Substitutions at the interface between a nanobody and a nuclease-like protein

The site on this nuclease-like protein from Hyphomicrobiales posed a problem of mixed chemistry. Its helices and loops set nonpolar leucine, isoleucine, methionine and proline beside charged arginine, lysine and glutamate, so a binder had to cover greasy surface without stranding polar groups. Nothing was tested in an assay; all structures and effects on binding were model predictions.

Target sequence: MILAAFLALLLATPAAAQERIHALDGDTIAVGRERIRIIGLDAPETFDARCPAEKRLGDRATAAMRQMVAQGVSIERAGAKDRYRRTLARVHFRGRDVADIMIERGLAMPYDCLAGYCPRRIDWCAKLGG

Starting nanobody: EVQLVESGGGLVQAGGSLRLSCAASGSISSIGIRGWYRQAPGKQRVVVASIFGDGSTYYSNSVKGRFTISRDNAKNTVYLQMNSLKPEDTAVYYCWLFSGDGQDYWGQGTQVTVSS

Predicted structure:
């Protein structure tokens, strides 16, 4: 009588436990169908850039966000959405606020709403002289 | 071809001052950002200060109130006045120019060492 040892396949579920996170641009990420606007920064546009300097800086900002997201981030949702129905959240990379990292790298500027007041978004083309 | 040449680095005691200069040679069609980055040993290169094409400035929180960036467009030169220097300001300082065409230019770096 040959005992067939059933190899119990350990179904690894680590990928099933993690929703896919994608960088959409330098200040926006997606978690599945949820779009998240990252609090604390304003990054140059990439797809909606209005001048060459904005597009190139925006592409670099997007690439940097993509690299951090690929290595793993944690998301602290604020419990509110913006006018475009994006979830407002802080995002952390290895214990650091991603907004701070992006600003230190010269890929974004600080953008904070204080007591419900939000400043005007940066006109990147005017700021870059273009 | 554009080259950036930094000067003004060196050794200084804590509380002291230094002024860095960065002269651009060659012709640049448009300037989007000029700035200074620094890299301490074993750390990433990070922004210290920037001056944008519109003349507005940015300072990292660690240097705000102590450092001043300025420019002389006639000389194609950007300056970093560094006051109240601390040992944690010790790093290689790099001049950076980002053109309106999206081209990067970097200087070779100048060492700043602040002794306690």
């Amino acid at each position: 009588m040959i005992l067939a040892a059933f190899l119990a396949l350990l179904l690894a579920t680590p990928a099933a436990a993690q929703e896919r996170i994608h960088a959409l641009d330098g200040d926006t990420i997606a978690v599945g169908r949820e779009r998240i606007r990252i609090i604390g920064l304003d990054a140059p546009e990439t797809f909606d850039a209005r001048c060459p300097a904005e597009k190139r800086l925006g592409d670099r900002a997007t690439a940097a966000m993509r690299q951090m997201v690929a290595q793993g981030v944690s998301i602290e949702r604020a419990g509110a959405k913006d006018r475009y129905r994006r979830t407002l959240a802080r995002v952390h990379f290895r214990g650091r606020d991603v907004a701070d990292i992006m600003i230190e790298r010269g890929l974004a500027m600080p953008y904070d709403c204080l007591a419900g007041y939000c400043p005007r978004r940066i006109d990147w083309c005017a700021k870059l002289g273009g | 071809e554009v080259q950036l040449v930094e000067s003004g680095g060196g050794l200084v005691q804590a509380g002291g001052s230094l002024r860095l200069s960065c002269a651009a040679s060659g012709s640049i069609s448009s300037i989007g950002i000029r700035g200074w980055y620094r890299q301490a040993p074993g750390k990433q290169r990070v922004v210290v200060a920037s001056i944008f094409g519109d003349g507005s400035t940015y300072y990292s929180n660690s240097v705000k109130g102590r450092f001043t960036i300025s420019r002389d467009n006639a000389k194609n030169t950007v300056y970093l006045q560094m006051n109240s220097l601390k040992p944690e300001d010790t790093a290689v300082y790099y001049c950076w120019l980002f053109s309106g065409d999206g081209q990067d230019y970097w200087g070779q770096g100048t060492q700043v060492t602040v002794s306690s």

Numbering is sequential along each chain, not by an antibody scheme. The nanobody began with its framework against the target's Glu104 and Arg105, CDR1 at Leu128, CDR2 between Met109 and Lys127, and CDR3 along the helix bearing Ala53 and Arg60. Each step altered the baseline, the best nanobody so far, and was compared with it.

1. D54T replaced a CDR2 aspartate that packed against the target's Lys127 and shared a backbone hydrogen bond with it. Predicted affinity fell steeply, and no reliable binding mode emerged. Threonine may have lacked the charge or backbone preferences that suited this position.

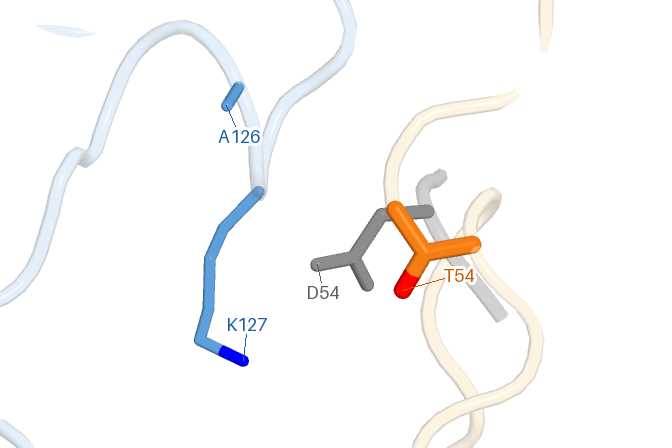
D54T beside target Ala126 and Lys127, with the old side chain gray, the new one orange and target residues blue. In every panel, a dashed line is a polar contact in that particular model; the text follows the consensus of the predictions, so the two can differ.

2. Y58N removed a CDR2 ring lying on the target's Ile103, Met109 and Pro110. The variant ranked about level and was not adopted. Asparagine reached only Met109, suggesting that the wider packing was dispensable in this background.

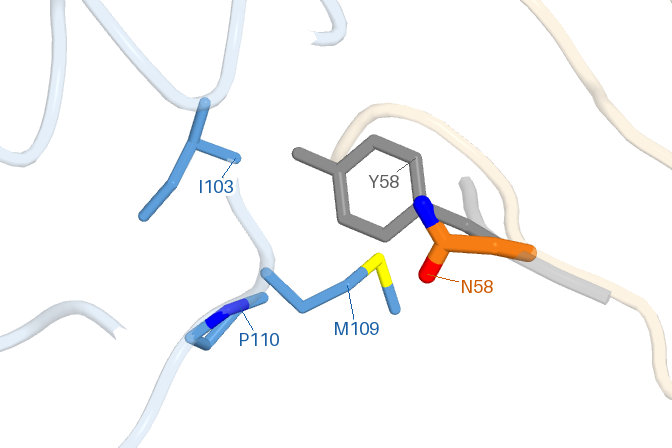
Y58N near target Ile103, Met109 and Pro110.

3. D54Q put glutamine in place of the aspartate against the target's Lys127. The result was a large predicted loss, with no dependable placement of the nanobody. Like threonine, glutamine is neutral, consistent with a need for aspartate's charge or particular shape.

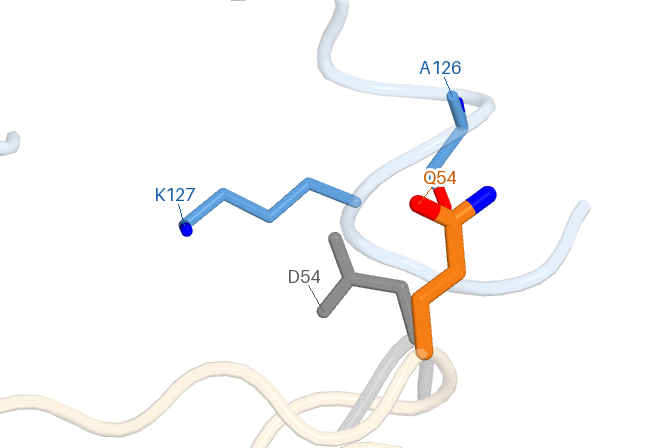
D54Q laid onto the baseline pose, beside target Ala126 and Lys127.

4. F52N exchanged a CDR2 phenylalanine that packed on the target's Met109 and Lys127. The variant was predicted to bind far worse, and its position became uncertain. A small amide probably could not replace the ring's nonpolar contact with these long side chains.

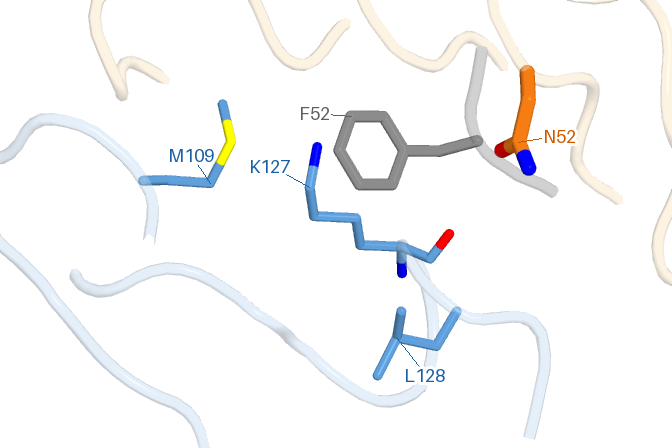
F52N among target Met109, Lys127 and Leu128.

5. D101E lengthened a CDR3 residue with a backbone hydrogen bond to the target's Arg56. It brought a predicted gain and entered the baseline. Glutamate merely grazed the target's Pro52, Ala53 and Arg56, so the contacts did not explain the improvement.

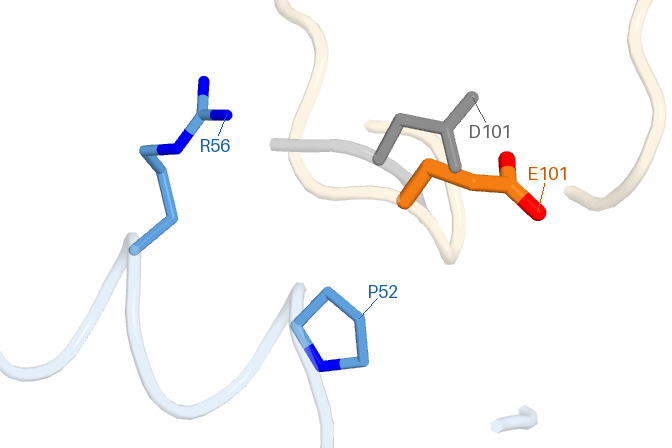
D101E near target Pro52 and Arg56.

6. G100S added a side chain to a CDR3 glycine that shared a backbone hydrogen bond with the target's Ala53. The modelled interaction got stronger, and serine was kept. The same bond persisted; serine, being less flexible, may have steadied the loop.

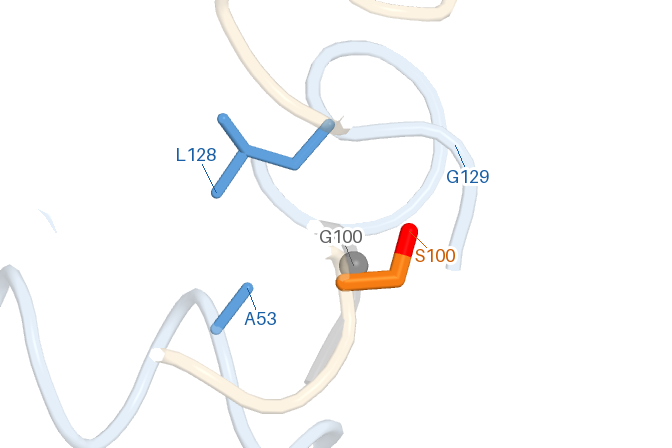
G100S with target Ala53, Leu128 and Gly129.

7. G32D+Y58K changed a CDR1 glycine skirting the target's Lys127 and Leu128, and the tyrosine on its Ile103, Met109 and Pro110. The pair ranked far worse and gave no trustworthy complex. Both placed charge near nonpolar surface, but neither could be blamed individually.

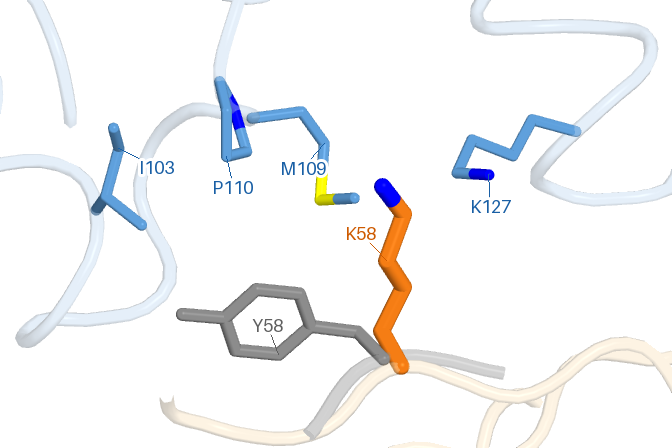
Y58K laid onto the baseline pose, near target Ile103, Met109, Pro110 and Lys127.

8. Y58M offered a flexible chain in place of the ring on the target's Ile103, Met109 and Pro110. Predicted affinity fell. Only the Met109 contact survived, and the nanobody's Ser100 lost its backbone bond to target Ala53. Asparagine had shed the same packing without penalty in an earlier baseline, so the disturbance of CDR3 may have mattered more.

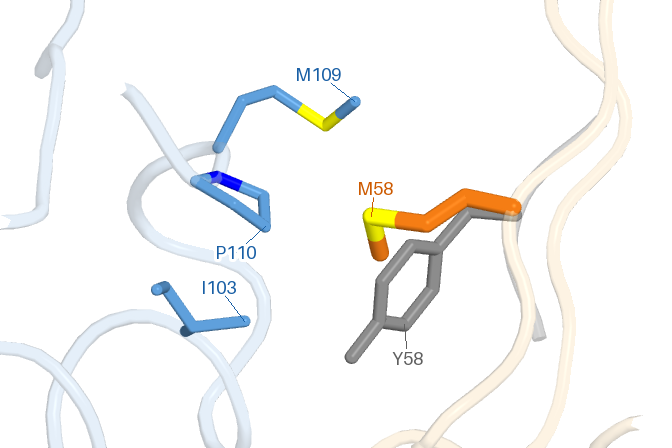
Y58M facing target Ile103, Met109 and Pro110.

9. Y58W enlarged the ring covering that same target patch. This variant was predicted to bind worse. Tryptophan packed on the target's Ile103 and Met109 but missed Pro110, perhaps because its bulkier ring sat awkwardly.

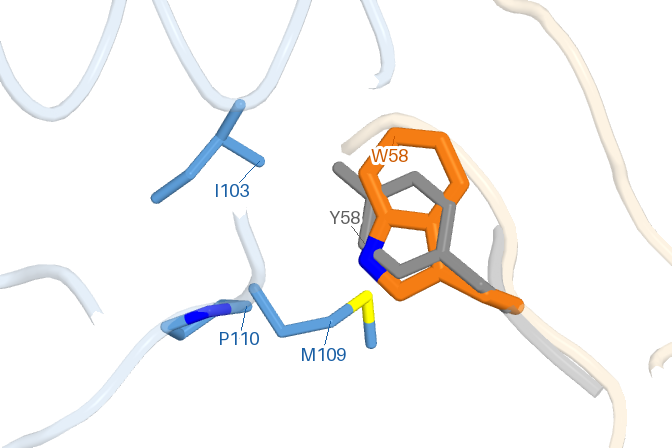
Y58W against target Ile103, Met109 and Pro110.

10. F52V+G102K replaced the ring on the target's Met109 and Lys127, along with a CDR3 glycine close to its Ala53, Arg56 and Arg60. A large predicted loss followed, with no credible pose. Valine offered less packing surface, and lysine brought positive charge toward arginines; either could have been responsible.

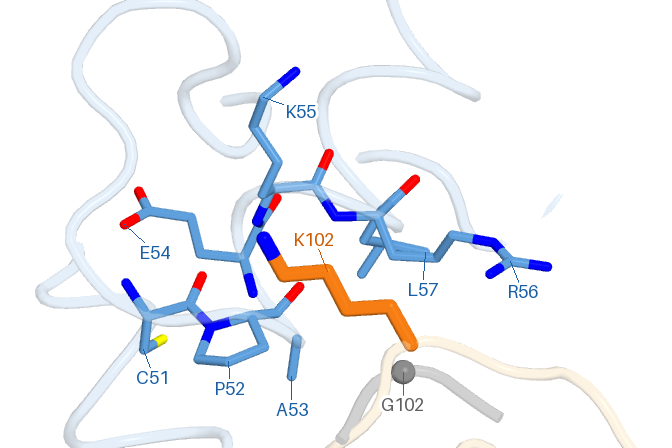
G102K laid onto the baseline pose, along target residues Cys51 to Leu57.

11. Q103D introduced an acid at a CDR3 position only lightly touching the target's Arg56. Predicted affinity was essentially unchanged, and glutamine stayed. Aspartate's contact was equally marginal, apparently too peripheral for its charge to help.

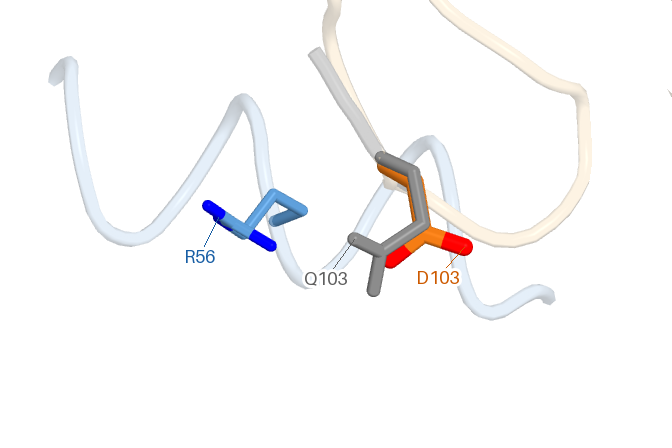
Q103D near target Arg56.

12. F52Y added a hydroxyl to the ring against the target's Met109 and Lys127. The modelled interaction got weaker. Both contacts remained, so the cost may have come from accommodating a polar group in a snug, nonpolar spot.

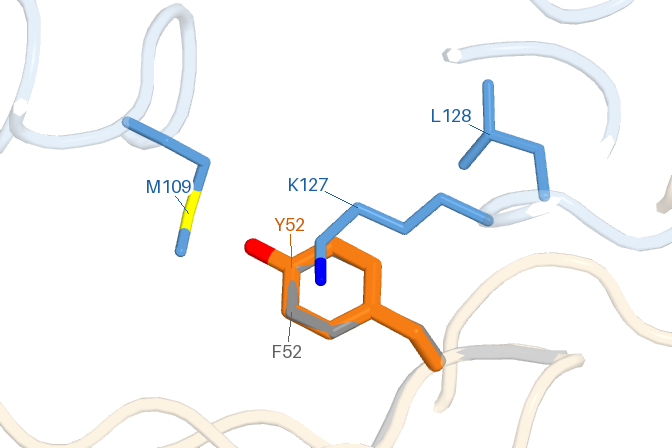
F52Y among target Met109, Lys127 and Leu128.

13. S56A removed the hydroxyl from a CDR2 serine hydrogen-bonded to the target's Lys127. The variant ranked much worse. Alanine scarcely reached the lysine, and the nanobody's Asp54 traded its backbone bond with Lys127 for a salt bridge. Neither this nor new packing of nanobody Phe98 on target Leu128 compensated, suggesting that serine held the loop and lysine in register.

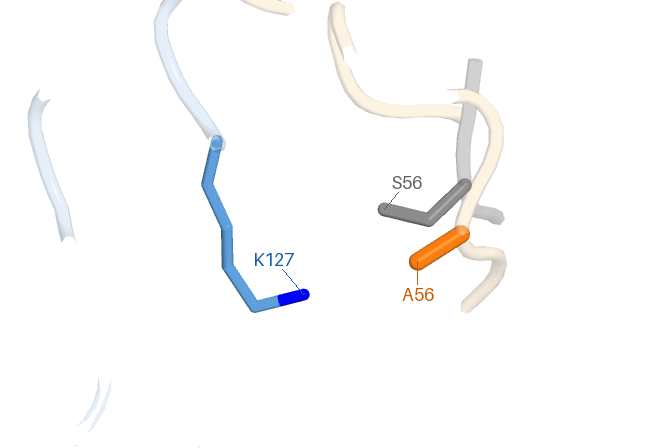
S56A beside target Lys127.

14. G53Y+Y58F altered a CDR2 glycine sharing a backbone hydrogen bond with the target's Lys127, and the tyrosine on its Ile103, Met109 and Pro110. Predicted affinity rose, and both substitutions joined the baseline. Tyr53 kept the bond and added packing on the target's Leu128 and Gly129, while Phe58 preserved the old contacts. The extra covered surface was a plausible cause, though this step could not separate the substitutions.

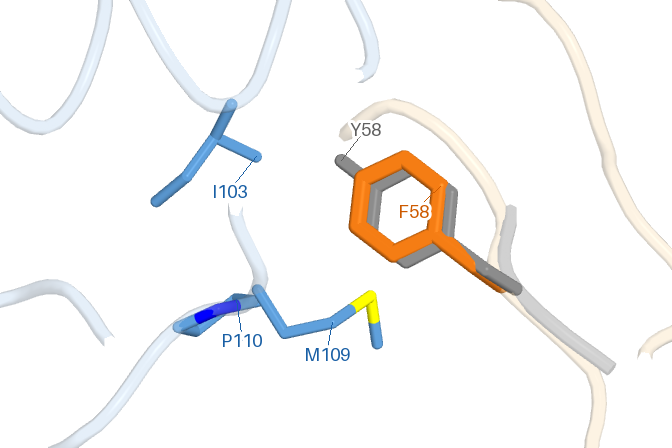
Y58F against target Ile103, Met109 and Pro110.

15. I33L+D104L changed a CDR1 isoleucine on the target's Leu128 and a CDR3 aspartate salt-bridged to its Arg60. The pair was predicted to bind far worse. Leu33 still packed on Leu128, but Leu104 hardly met Arg60. The nanobody also lost Val47's packing on target Gly106 and Asp54's backbone bond to target Lys127. The broken salt bridge was a likely contributor, but was not tested alone.

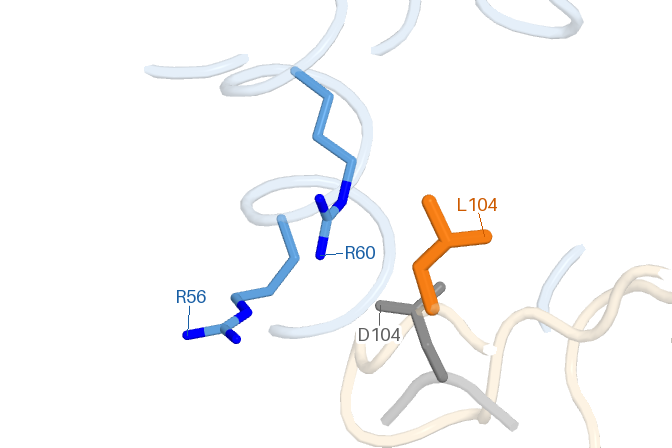
D104L near target Arg56 and Arg60.

16. I33F+F98W enlarged the isoleucine on the target's Leu128 and a CDR3 phenylalanine on its Ala53, Arg56 and Leu57. The modelled interaction weakened sharply. Phe33 additionally reached target Leu57, Trp98 reached Leu128, and nanobody Ser100 gained a backbone bond to target Arg56. Yet the same Val47 and Asp54 contacts vanished as in step 15, suggesting that the combined bulk shifted the nanobody.

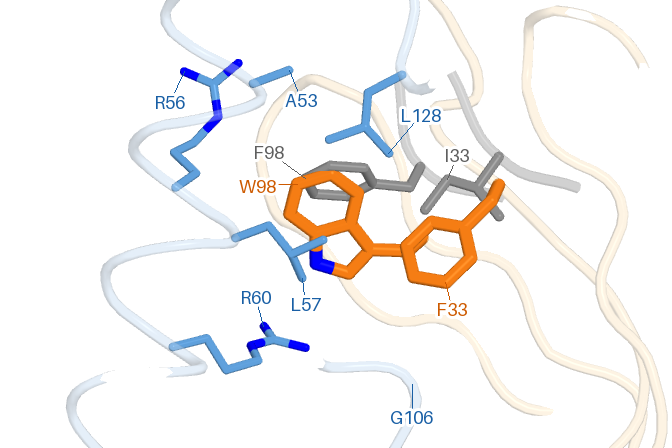
I33F+F98W with target Ala53, Arg56, Leu57, Arg60, Gly106 and Leu128.

17. F58Y restored the hydroxyl to the ring on the target's Ile103, Met109 and Pro110. It ranked about the same, and phenylalanine was retained. The ring's contacts held, although nanobody Val47 no longer packed on target Gly106. This indifference pointed to Tyr53 as the source of the gain in step 14.

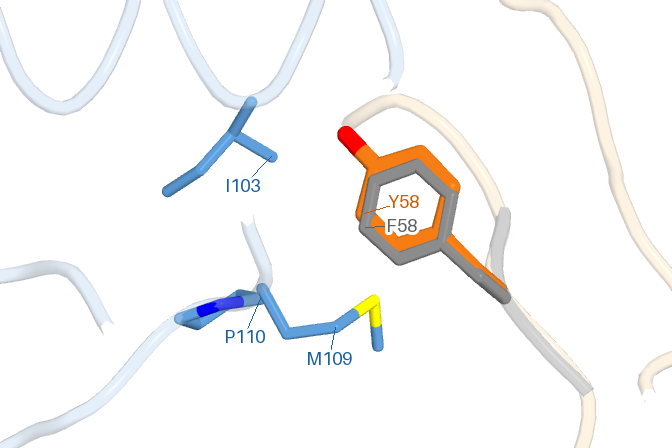
F58Y over target Ile103, Met109 and Pro110.

The best design, from step 14, carried G53Y+Y58F+G100S+D101E. It ranked far better than the start, and its interface was modelled with confidence. In that complex, the nanobody's Ser100 hydrogen-bonded to the backbone of target Leu128 and packed on Gly129.

Final nanobody: EVQLVESGGGLVQAGGSLRLSCAASGSISSIGIRGWYRQAPGKQRVVVASIFYDGSTFYSNSVKGRFTISRDNAKNTVYLQMNSLKPEDTAVYYCWLFSSEGQDYWGQGTQVTVSS

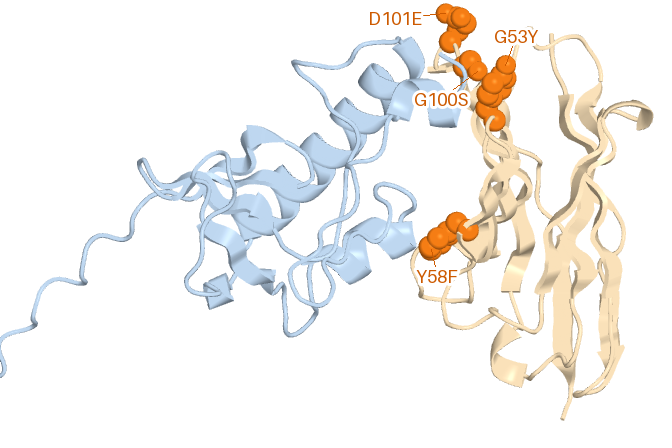
The final complex, with the target pale blue, the nanobody pale orange and side chains differing from the start as orange spheres.

The predictions favored a nanobody whose CDR2 closely fitted the target's Lys127: Phe52 for nonpolar packing, Asp54 with its backbone bond intact, the hydroxyl of Ser56, and Tyr53 extending onto target Leu128 and Gly129. At position 58, phenylalanine and tyrosine served equally and asparagine was tolerated, whereas methionine and tryptophan ranked worse. CDR3 fared best with Ser100 and Glu101. The nanobody's Ile33 and Phe98 supplied nonpolar packing and its Asp104 paired with target Arg60, though these were changed only in pairs. Its framework residues Gln44, Val46 and Val47, never varied, met target Glu104 and Arg105.

The predictions argued against polar groups at nanobody position 52, replacing Asp54 or Ser56, and enlarging positions 33 and 98 together. More tentatively, they disfavored lysine at 102 and the loss of the acid at 104. Added packing was favored where the backbone bonds to the target's Lys127 survived.